Interviewer: What surface does this nanobody cover?

Designer: A patch of helices and adjoining loops on a bacterial 2-iminobutanoate/2-iminopropanoate deaminase. Every structure and binding outcome here is computed, and none is measured.

Interviewer: The target sequence is: MSEKQVIGEPLVIDGRRLSLSRAVRAGDFVYLTGQVPMQDGAVMTKGAIEDQTRVVLDDITATLAVAGCTRDDVVKAMVWLTDRSDFPGFDLVYGEYFPNDPPARSAVVTDLLVDVRVEVEVVAYKPLARA

The starting binder is: QLQLVESGGGLVQPGGSLRLSCEASGFTLDDAPVYWYRQAPGKQRELVAFIQGESLRIYADSVKGRFTISRDNAKNTVYLQMNSLRPEDTAIYYCVTAVPIRRRLKPYWGKGTPVTVSS

Structure prediction before any mutation:
């Protein structure tokens, strides 16, 4: 019944196609790539945690829309922060984006592969054959 | 009407103490997250302290060991005890929480209470 469907255009940076998809649908679930703050096609290495979180969640919202989903379809979020002291600023903004029946969430502090304060990954649930 | 009212700010000497209060009316804080932000003249707002539930407290590095956040749910109030104050703590202090508006939780900011630390 369900087939794997890549959603969105391939990500190409400096003429190289990256080995990831922006999102993938498998059955009723849509899995998004981990999103870091991006500005004008480059990693956003500056800014307060609140600003970086808005950029991340706006980009996630846009990817969800390409997949035919809204933020209300998100059932799981994974959050990676580089500093424990950034959790409240992250959380304040996150609550604005997920005010209704928020998704299950894991949040941890860890190093990230790029010089940013936050990365977020979400999974959405959107049945195509049901009302 | 929904309100967050900060109080307890003022002028204090370096090394002194103040206790800020954030009292909610028109809704119940219960175990909601409450954020203290501050904004110095010409600077961006910055998080100072955070409390959620009974025991989760997080502080900015610049205030750790000097400031203590607490809540008294019977008085629908959150407090920020500020000890060993320094001139760089001079700012307007705001309390923030999410409040339900039309069944959506949205951040709501108090009006702020000014704190000046000066000799």
């Amino acid at each position: 019944m369900s087939e794997k469907q890549v959603i969105g255009e391939p990500l190409v940076i400096d003429g190289r196609r990256l080995s990831l998809s922006r999102a993938v649908r498998a059955g009723d679930f849509v899995y998004l790539t981990g999103q870091v703050p991006m500005q004008d096609g480059a990693v956003m290495t500056k800014g307060a945690i609140e600003d970086q979180t808005r950029v991340v969640l706006d980009d996630i919202t846009a990817t969800l829309a390409v997949a035919g989903c809204t933020r209300d379809d998100v059932v799981k979020a994974m959050v990676w922060l580089t500093d424990r002291s950034d959790f409240p600023g992250f959380d304040l903004v996150y609550g604005e984006y997920f005010p209704n029946d928020p998704p299950a969430r894991s949040a941890v502090v860890t190093d990230l592969l790029v010089d940013v304060r936050v990365e977020v990954e979400v999974v959405a649930y959107k049945p195509l054959a049901r009302a | 009407q929904l309100q967050l009212v900060e109080s307890g700010g003022g002028l204090v000497q370096p090394g002194g103490s103040l206790r800020l209060s954030c009292e909610a009316s028109g809704f119940t804080l219960d175990d909601a997250p409450v954020y203290w932000y501050r904004q110095a003249p010409g600077k961006q707002r910055e998080l100072v302290a955070f409390i959620q539930g009974e025991s989760l407290r997080i502080y900015a590095d610049s205030v750790k060991g000097r400031f203590t956040i607490s809540r008294d749910n019977a008085k629908n109030t959150v407090y920020l005890q500020m000890n060993s104050l320094r001139p760089e703590d001079t700012a307007i202090y705001y309390c923030v929480t999410a409040v339900p508006i039309r069944r959506r939780l949205k951040p709501y900011w108090g009006k702020g209470t000014p704190v000046t630390v000066s000799s």

Numbering runs sequentially along each chain, without an antibody scheme. In the binder's CDR2, F50 rests against target F87 and P88. What's the verdict on F50L?

Designer: Unfavorable: predicted binding is far weaker, and the mutant has no reliable pose. Leucine probably cannot cover those two rings as phenylalanine does.

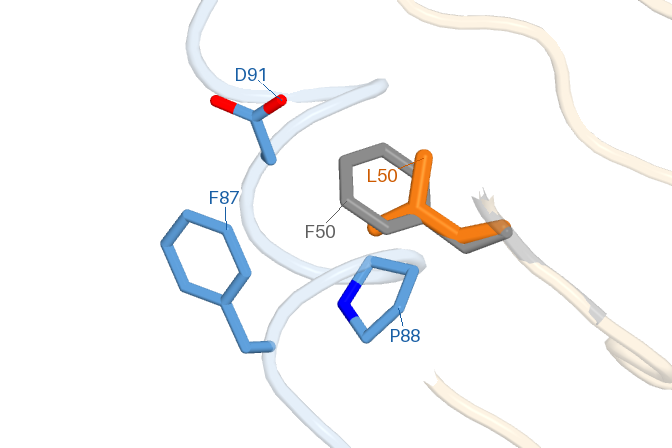
F50L is overlaid on the earlier pose near target F87, P88 and D91, with the old side chain gray, the new one orange and target residues blue. The close-ups each come from a single predicted structure, whose polar contacts are dashed; only those that persist from model to model count as bonds in the text.

Interviewer: Binder Y59 grazes target S85, and R104 in CDR3 lies against target P99. Would Y59L with R104N bind any differently?

Designer: Yes, more weakly, by prediction. The placement becomes uncertain, so contacts cannot tell us which substitution is responsible.

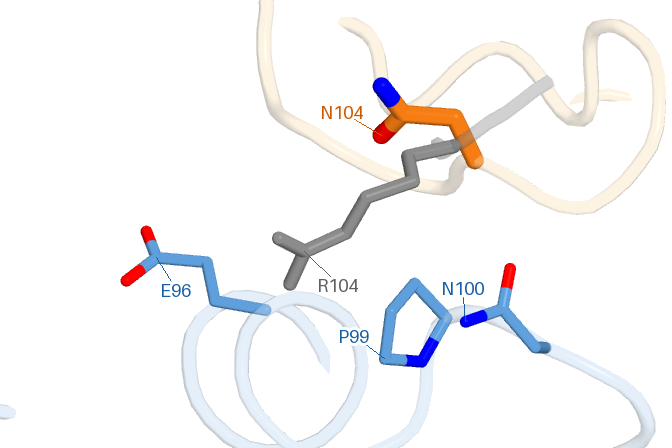
R104N is overlaid on the earlier pose near target E96, P99 and N100.

Interviewer: With Y59H and R104Y at those same positions, would the binder lose grip?

Designer: Yes, its modelled grip loosens greatly, again without a dependable pose. At least one original side chain seems to matter, and both stay.

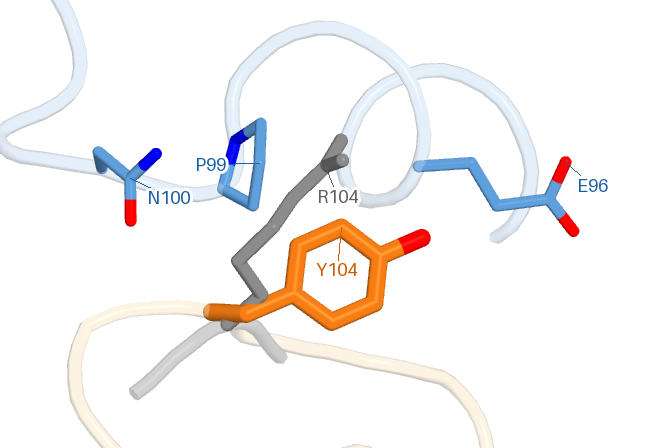
R104Y is shown beside target E96, P99 and N100.

Interviewer: CDR3's P107 sits against target L92 and E96. Would P107Y be an upgrade?

Designer: Yes, a predicted upgrade, and it becomes the incumbent, the design that later mutants build on and are compared with. Tyrosine keeps both contacts, adds target G95 and hydrogen-bonds to the L92 backbone. Binder R104 also gains a hydrogen bond to target N100. Glycine has no side chain, so G95 probably leaves room for a flat ring against the helix.

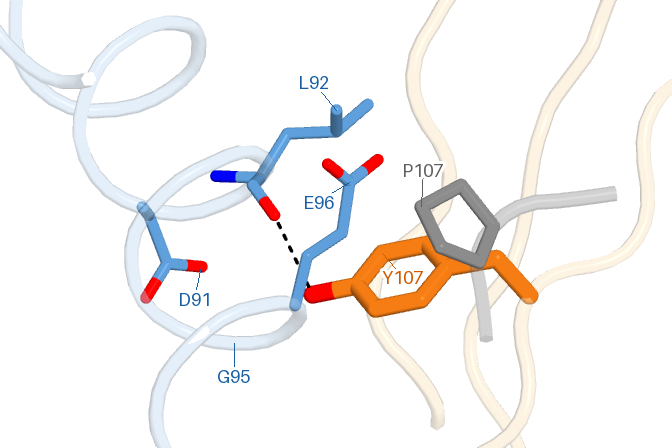
P107Y is shown beside target D91, L92, G95 and E96.

Interviewer: Binder V96, in CDR3, touches target L92. Does V96F push affinity up or down?

Designer: Far down, in the prediction. Phenylalanine still meets L92 and some contacts appear elsewhere, but binder Y35 loses its hydrogen bond to target D91, and framework Y37 loses its hold on target E50. The extra bulk may shift the binder's seating.

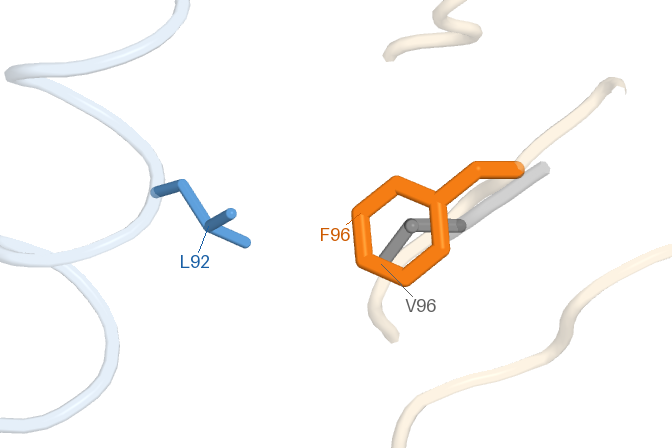
V96F is shown beside target L92.

Interviewer: CDR3's P100 has no lasting target contact. How does P100M alter recognition?

Designer: Predicted recognition improves, and M100 joins Y107 in the incumbent. Methionine reaches target P102, suggesting that its long, nonpolar side chain extends the interface onto that loop.

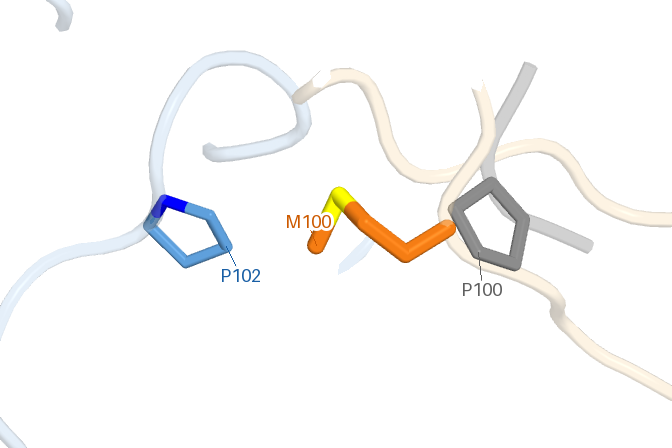
P100M is shown beside target P102.

Interviewer: Y35 in CDR1 contacts target P88 and L92 and hydrogen-bonds to D91. Binder Y59 now bonds through its backbone to target S85. What's the verdict on Y35D with Y59F?

Designer: Unfavorable, with far weaker computed binding. D35 only brushes P88, F59 only brushes S85, and binder I58 and Y107 lose contacts too. An acid near target D91 is a plausible cause, though the substitutions aren't separated.

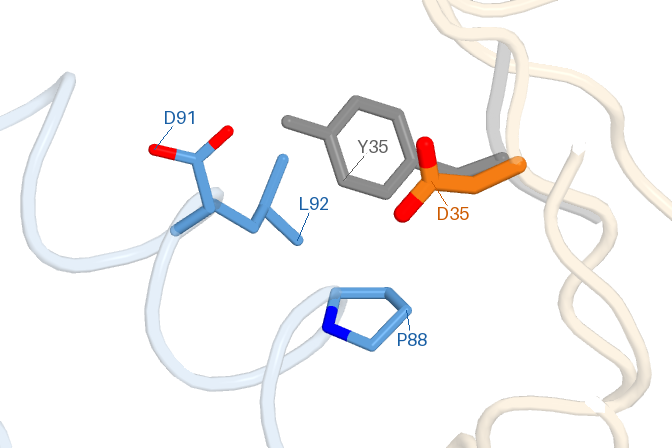
Y35D is shown beside target P88, D91 and L92.

Interviewer: CDR3's R103 meets target D101 through packing, a salt bridge and a backbone hydrogen bond. Binder Y107 covers target L92, G95 and E96, bonding to the D91 and L92 backbones. Would R103G with Y107Q bind differently from the incumbent?

Designer: Yes, it is expected to bind more weakly. G103 leaves D101 and only skims target P99 and N100. Q107 keeps L92 and E96 but loses G95 and D91. Either loss could matter, and a contact gained between binder V96 and target L92 apparently doesn't compensate.

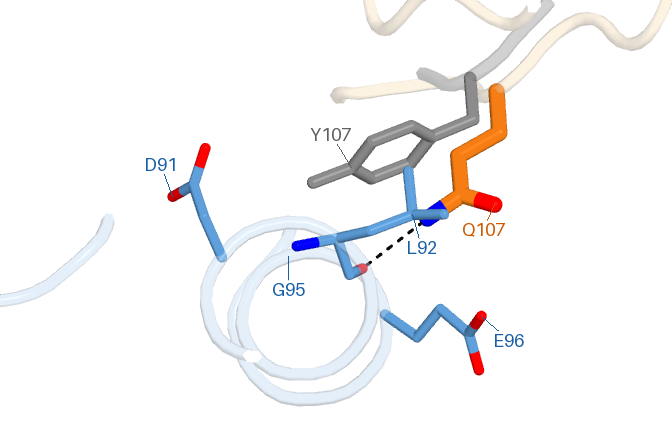
Y107Q is shown beside target D91, L92, G95 and E96.

Interviewer: Would Y107P, returning that helix-facing tyrosine to proline, cost grip?

Designer: Yes, the predicted grip loosens. Proline makes no steady contact here, although binder V96 again meets target L92. It probably lacks the reach to cover the helix.

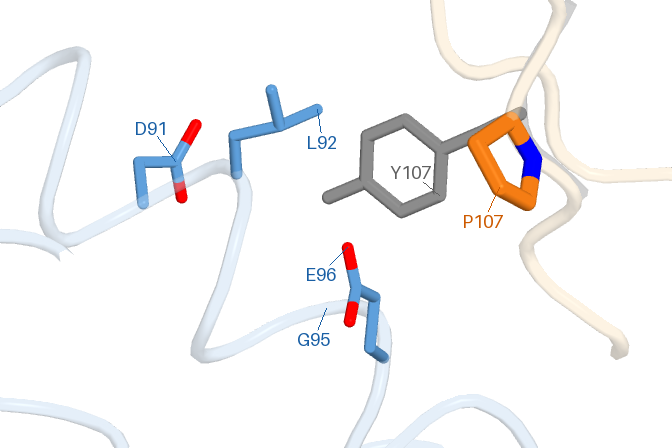
Y107P is shown beside target D91, L92, G95 and E96.

Interviewer: Suppose F50T replaces the binder's ring against target F87 and P88. Is that an upgrade?

Designer: No, a large predicted downgrade, with no trustworthy pose. Both leucine and the smaller, polar threonine fare poorly, which suggests this spot needs a broad hydrophobic face.

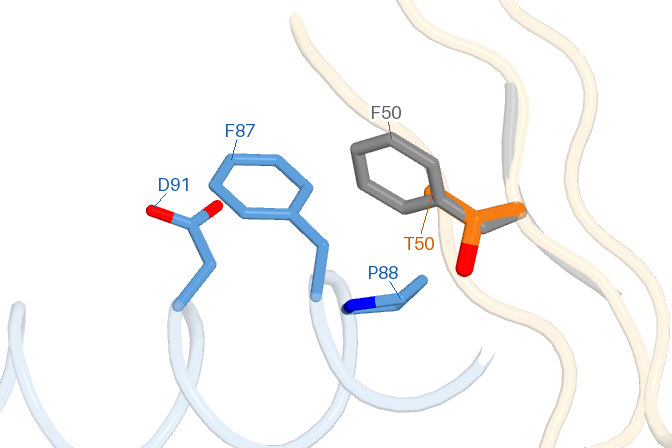
F50T is overlaid on the earlier pose near target F87, P88 and D91.

Interviewer: CDR2's I58 shares F50's two partners and also touches target R84 and S85. Do F50Y and I58Q together move affinity up or down?

Designer: Sharply down, as modelled. Y50 keeps only P88, Q58 keeps R84 and P88, and binder Y59 loses its backbone bond to S85. Both substitutions add polarity where target F87 likely prefers hydrocarbon, but neither can be blamed alone.

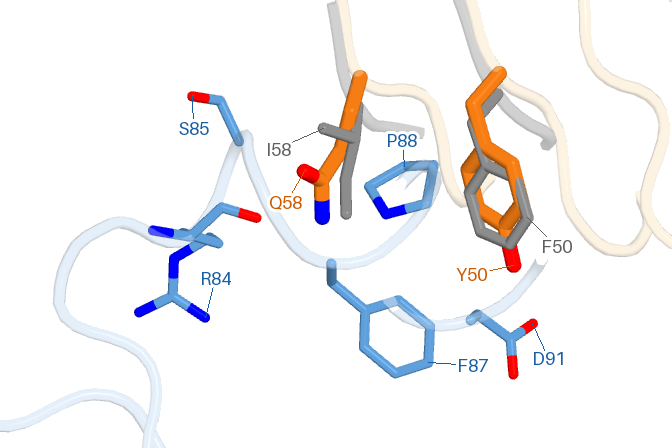
I58Q and F50Y are shown beside target R84, S85, F87, P88 and D91.

Interviewer: CDR2's L56 grazes target R84 and F87. CDR3's L105 lies against target G95 and P99, with a backbone bond to P99. How do L56V and L105Y alter recognition?

Designer: Computed recognition worsens greatly. V56 has no stable contact, and Y105 keeps the backbone bond but loses the packing. Valine may be too short, tyrosine too bulky, or both.

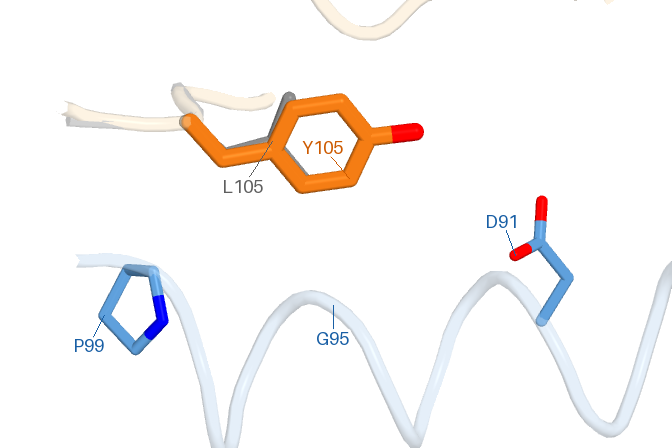
L105Y is shown beside target D91, G95 and P99.

Interviewer: What's the verdict on R103G alone, at the arginine paired with target D101?

Designer: Unfavorable: weaker predicted binding. The backbone hydrogen bond survives, while the salt bridge and packing disappear. That points to a contribution from the side chain itself, though glycine may also loosen the loop.

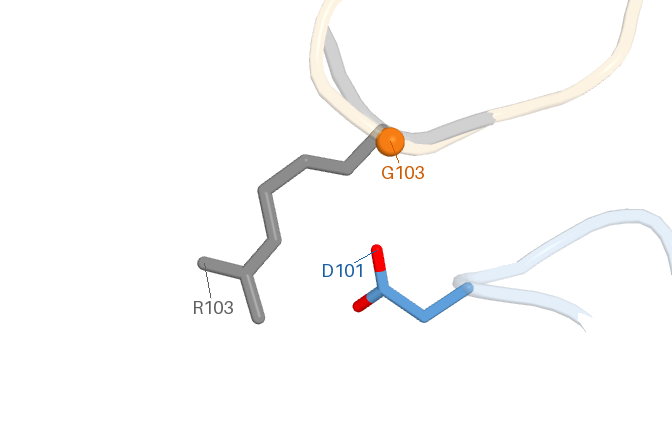
R103G is shown beside target D101.

Interviewer: CDR2's Q52 makes no consistent contact, while Y107 lies along the target helix from D91 to E96. Would Q52D with Y107V bind any differently?

Designer: Yes, more weakly in the model. D52 remains out of contact, and V107 touches only target L92, which binder V96 also picks up. Reduced helix coverage is the likelier explanation, but the added charge could contribute.

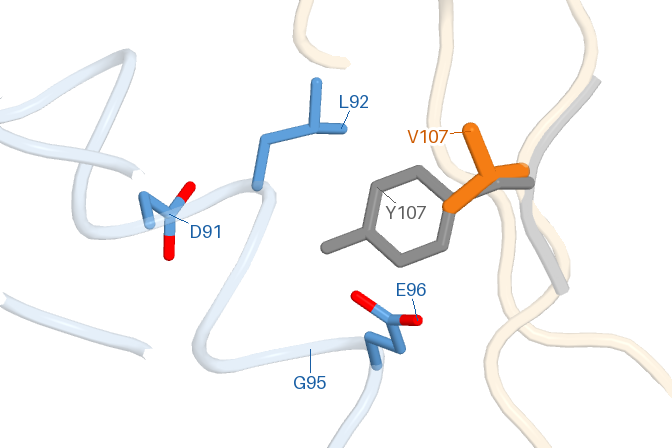
Y107V is shown beside target D91, L92, G95 and E96.

Interviewer: Binder Y35 engages target P88, D91 and L92, and binder R103 holds target D101. Would Y35E with R103I lose grip?

Designer: Yes, its expected grip is far looser, and no convincing pose emerges. Glutamate may repel D91, and isoleucine cannot form a salt bridge, so either substitution could be costly.

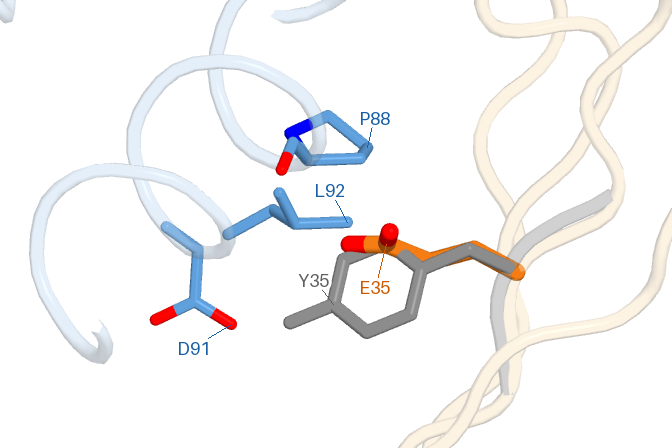
Y35E is overlaid on the earlier pose near target P88, D91 and L92.

Interviewer: Suppose Y107L alone replaces the ring over target L92, G95 and E96. Is that an upgrade?

Designer: No, a predicted downgrade. Leucine retains L92 and E96 but loses G95 and the hydrogen bonds to the target backbone. Hydrophobicity alone seems insufficient here.

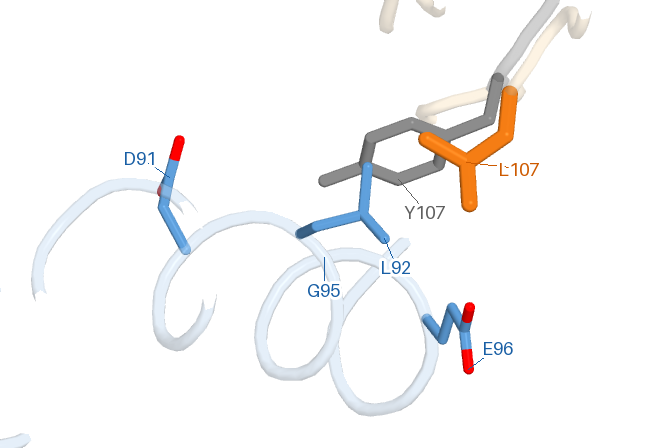
Y107L is shown beside target D91, L92, G95 and E96.

Interviewer: Binder I58 contacts target R84, S85, F87 and P88, and binder L105 contacts target G95 and P99. Which way does I58Q with L105N push affinity?

Designer: Far down, by prediction, and the binder cannot be placed reliably. Polar amides probably suit these packing sites poorly. Both mutants containing I58Q fare badly, but each carries another substitution.

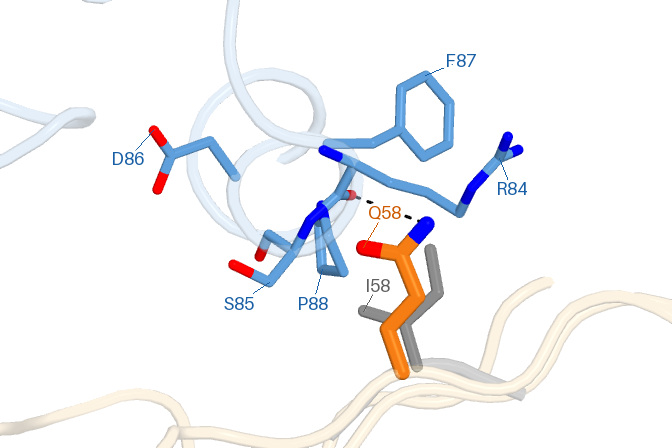
I58Q is shown beside target R84, S85, D86, F87 and P88.

Interviewer: Binder L56 brushes target R84 and F87, while Y107 both covers the target helix and bonds to its backbone. How do L56F and Y107H alter recognition?

Designer: Predicted recognition improves, making this mutant the incumbent. F56 settles against F87. H107 loses the backbone hydrogen bonds yet still covers target L92, G95 and E96. The new aromatic contact may supply the gain while histidine preserves a flat ring on the helix, but neither substitution is isolated.

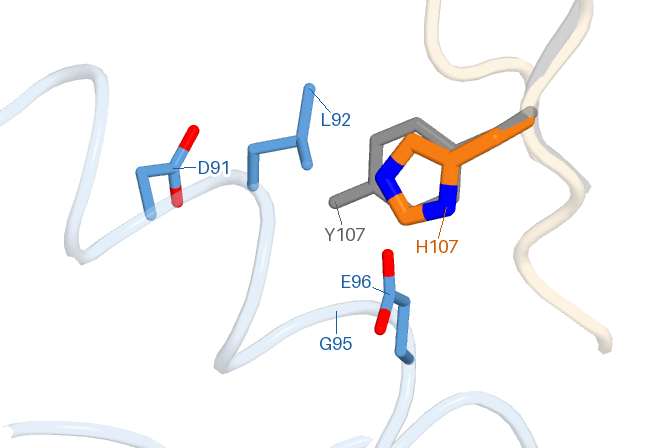
Y107H is shown beside target D91, L92, G95 and E96.

Interviewer: Which design ranks best overall?

Designer: That one, which differs from the start by L56F, P100M and P107H. It is predicted to bind far better than the start, with a confidently modelled interface.

Its sequence is: QLQLVESGGGLVQPGGSLRLSCEASGFTLDDAPVYWYRQAPGKQRELVAFIQGESFRIYADSVKGRFTISRDNAKNTVYLQMNSLRPEDTAIYYCVTAVMIRRRLKHYWGKGTPVTVSS

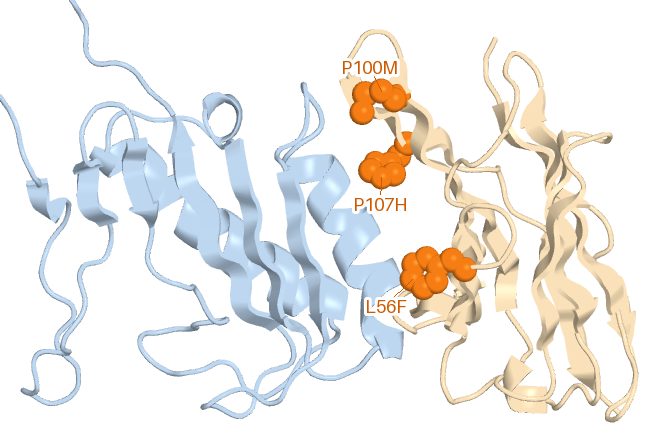
The final complex shows the target in pale blue and the binder in pale orange, with side chains that differ from the start as orange spheres.

Interviewer: What does this target want from a binder?

Designer: The predictions favor hydrophobic cover over target F87 and P88, supplied by binder F50, F56 and I58 along with framework L47. They favor keeping binder Y35 and Y37, whose rings meet target L92 while they hydrogen-bond to target D91 and E50, respectively.

In CDR3, they favor a flat ring at 107, either tyrosine or, alongside F56, histidine. These are the only residues tried there that reach target G95. Along the target's loop, they favor leucine at binder 105 and arginine at 104 against P99, arginine at 103 against D101, and methionine at 100 against P102.

They argue against shrinking binder F50, putting a bulky ring at binder 96 or removing the R103 side chain. Less certainly, because the evidence comes from paired substitutions, they also disfavor acids at binder 35 and polar replacements at 58 and 105.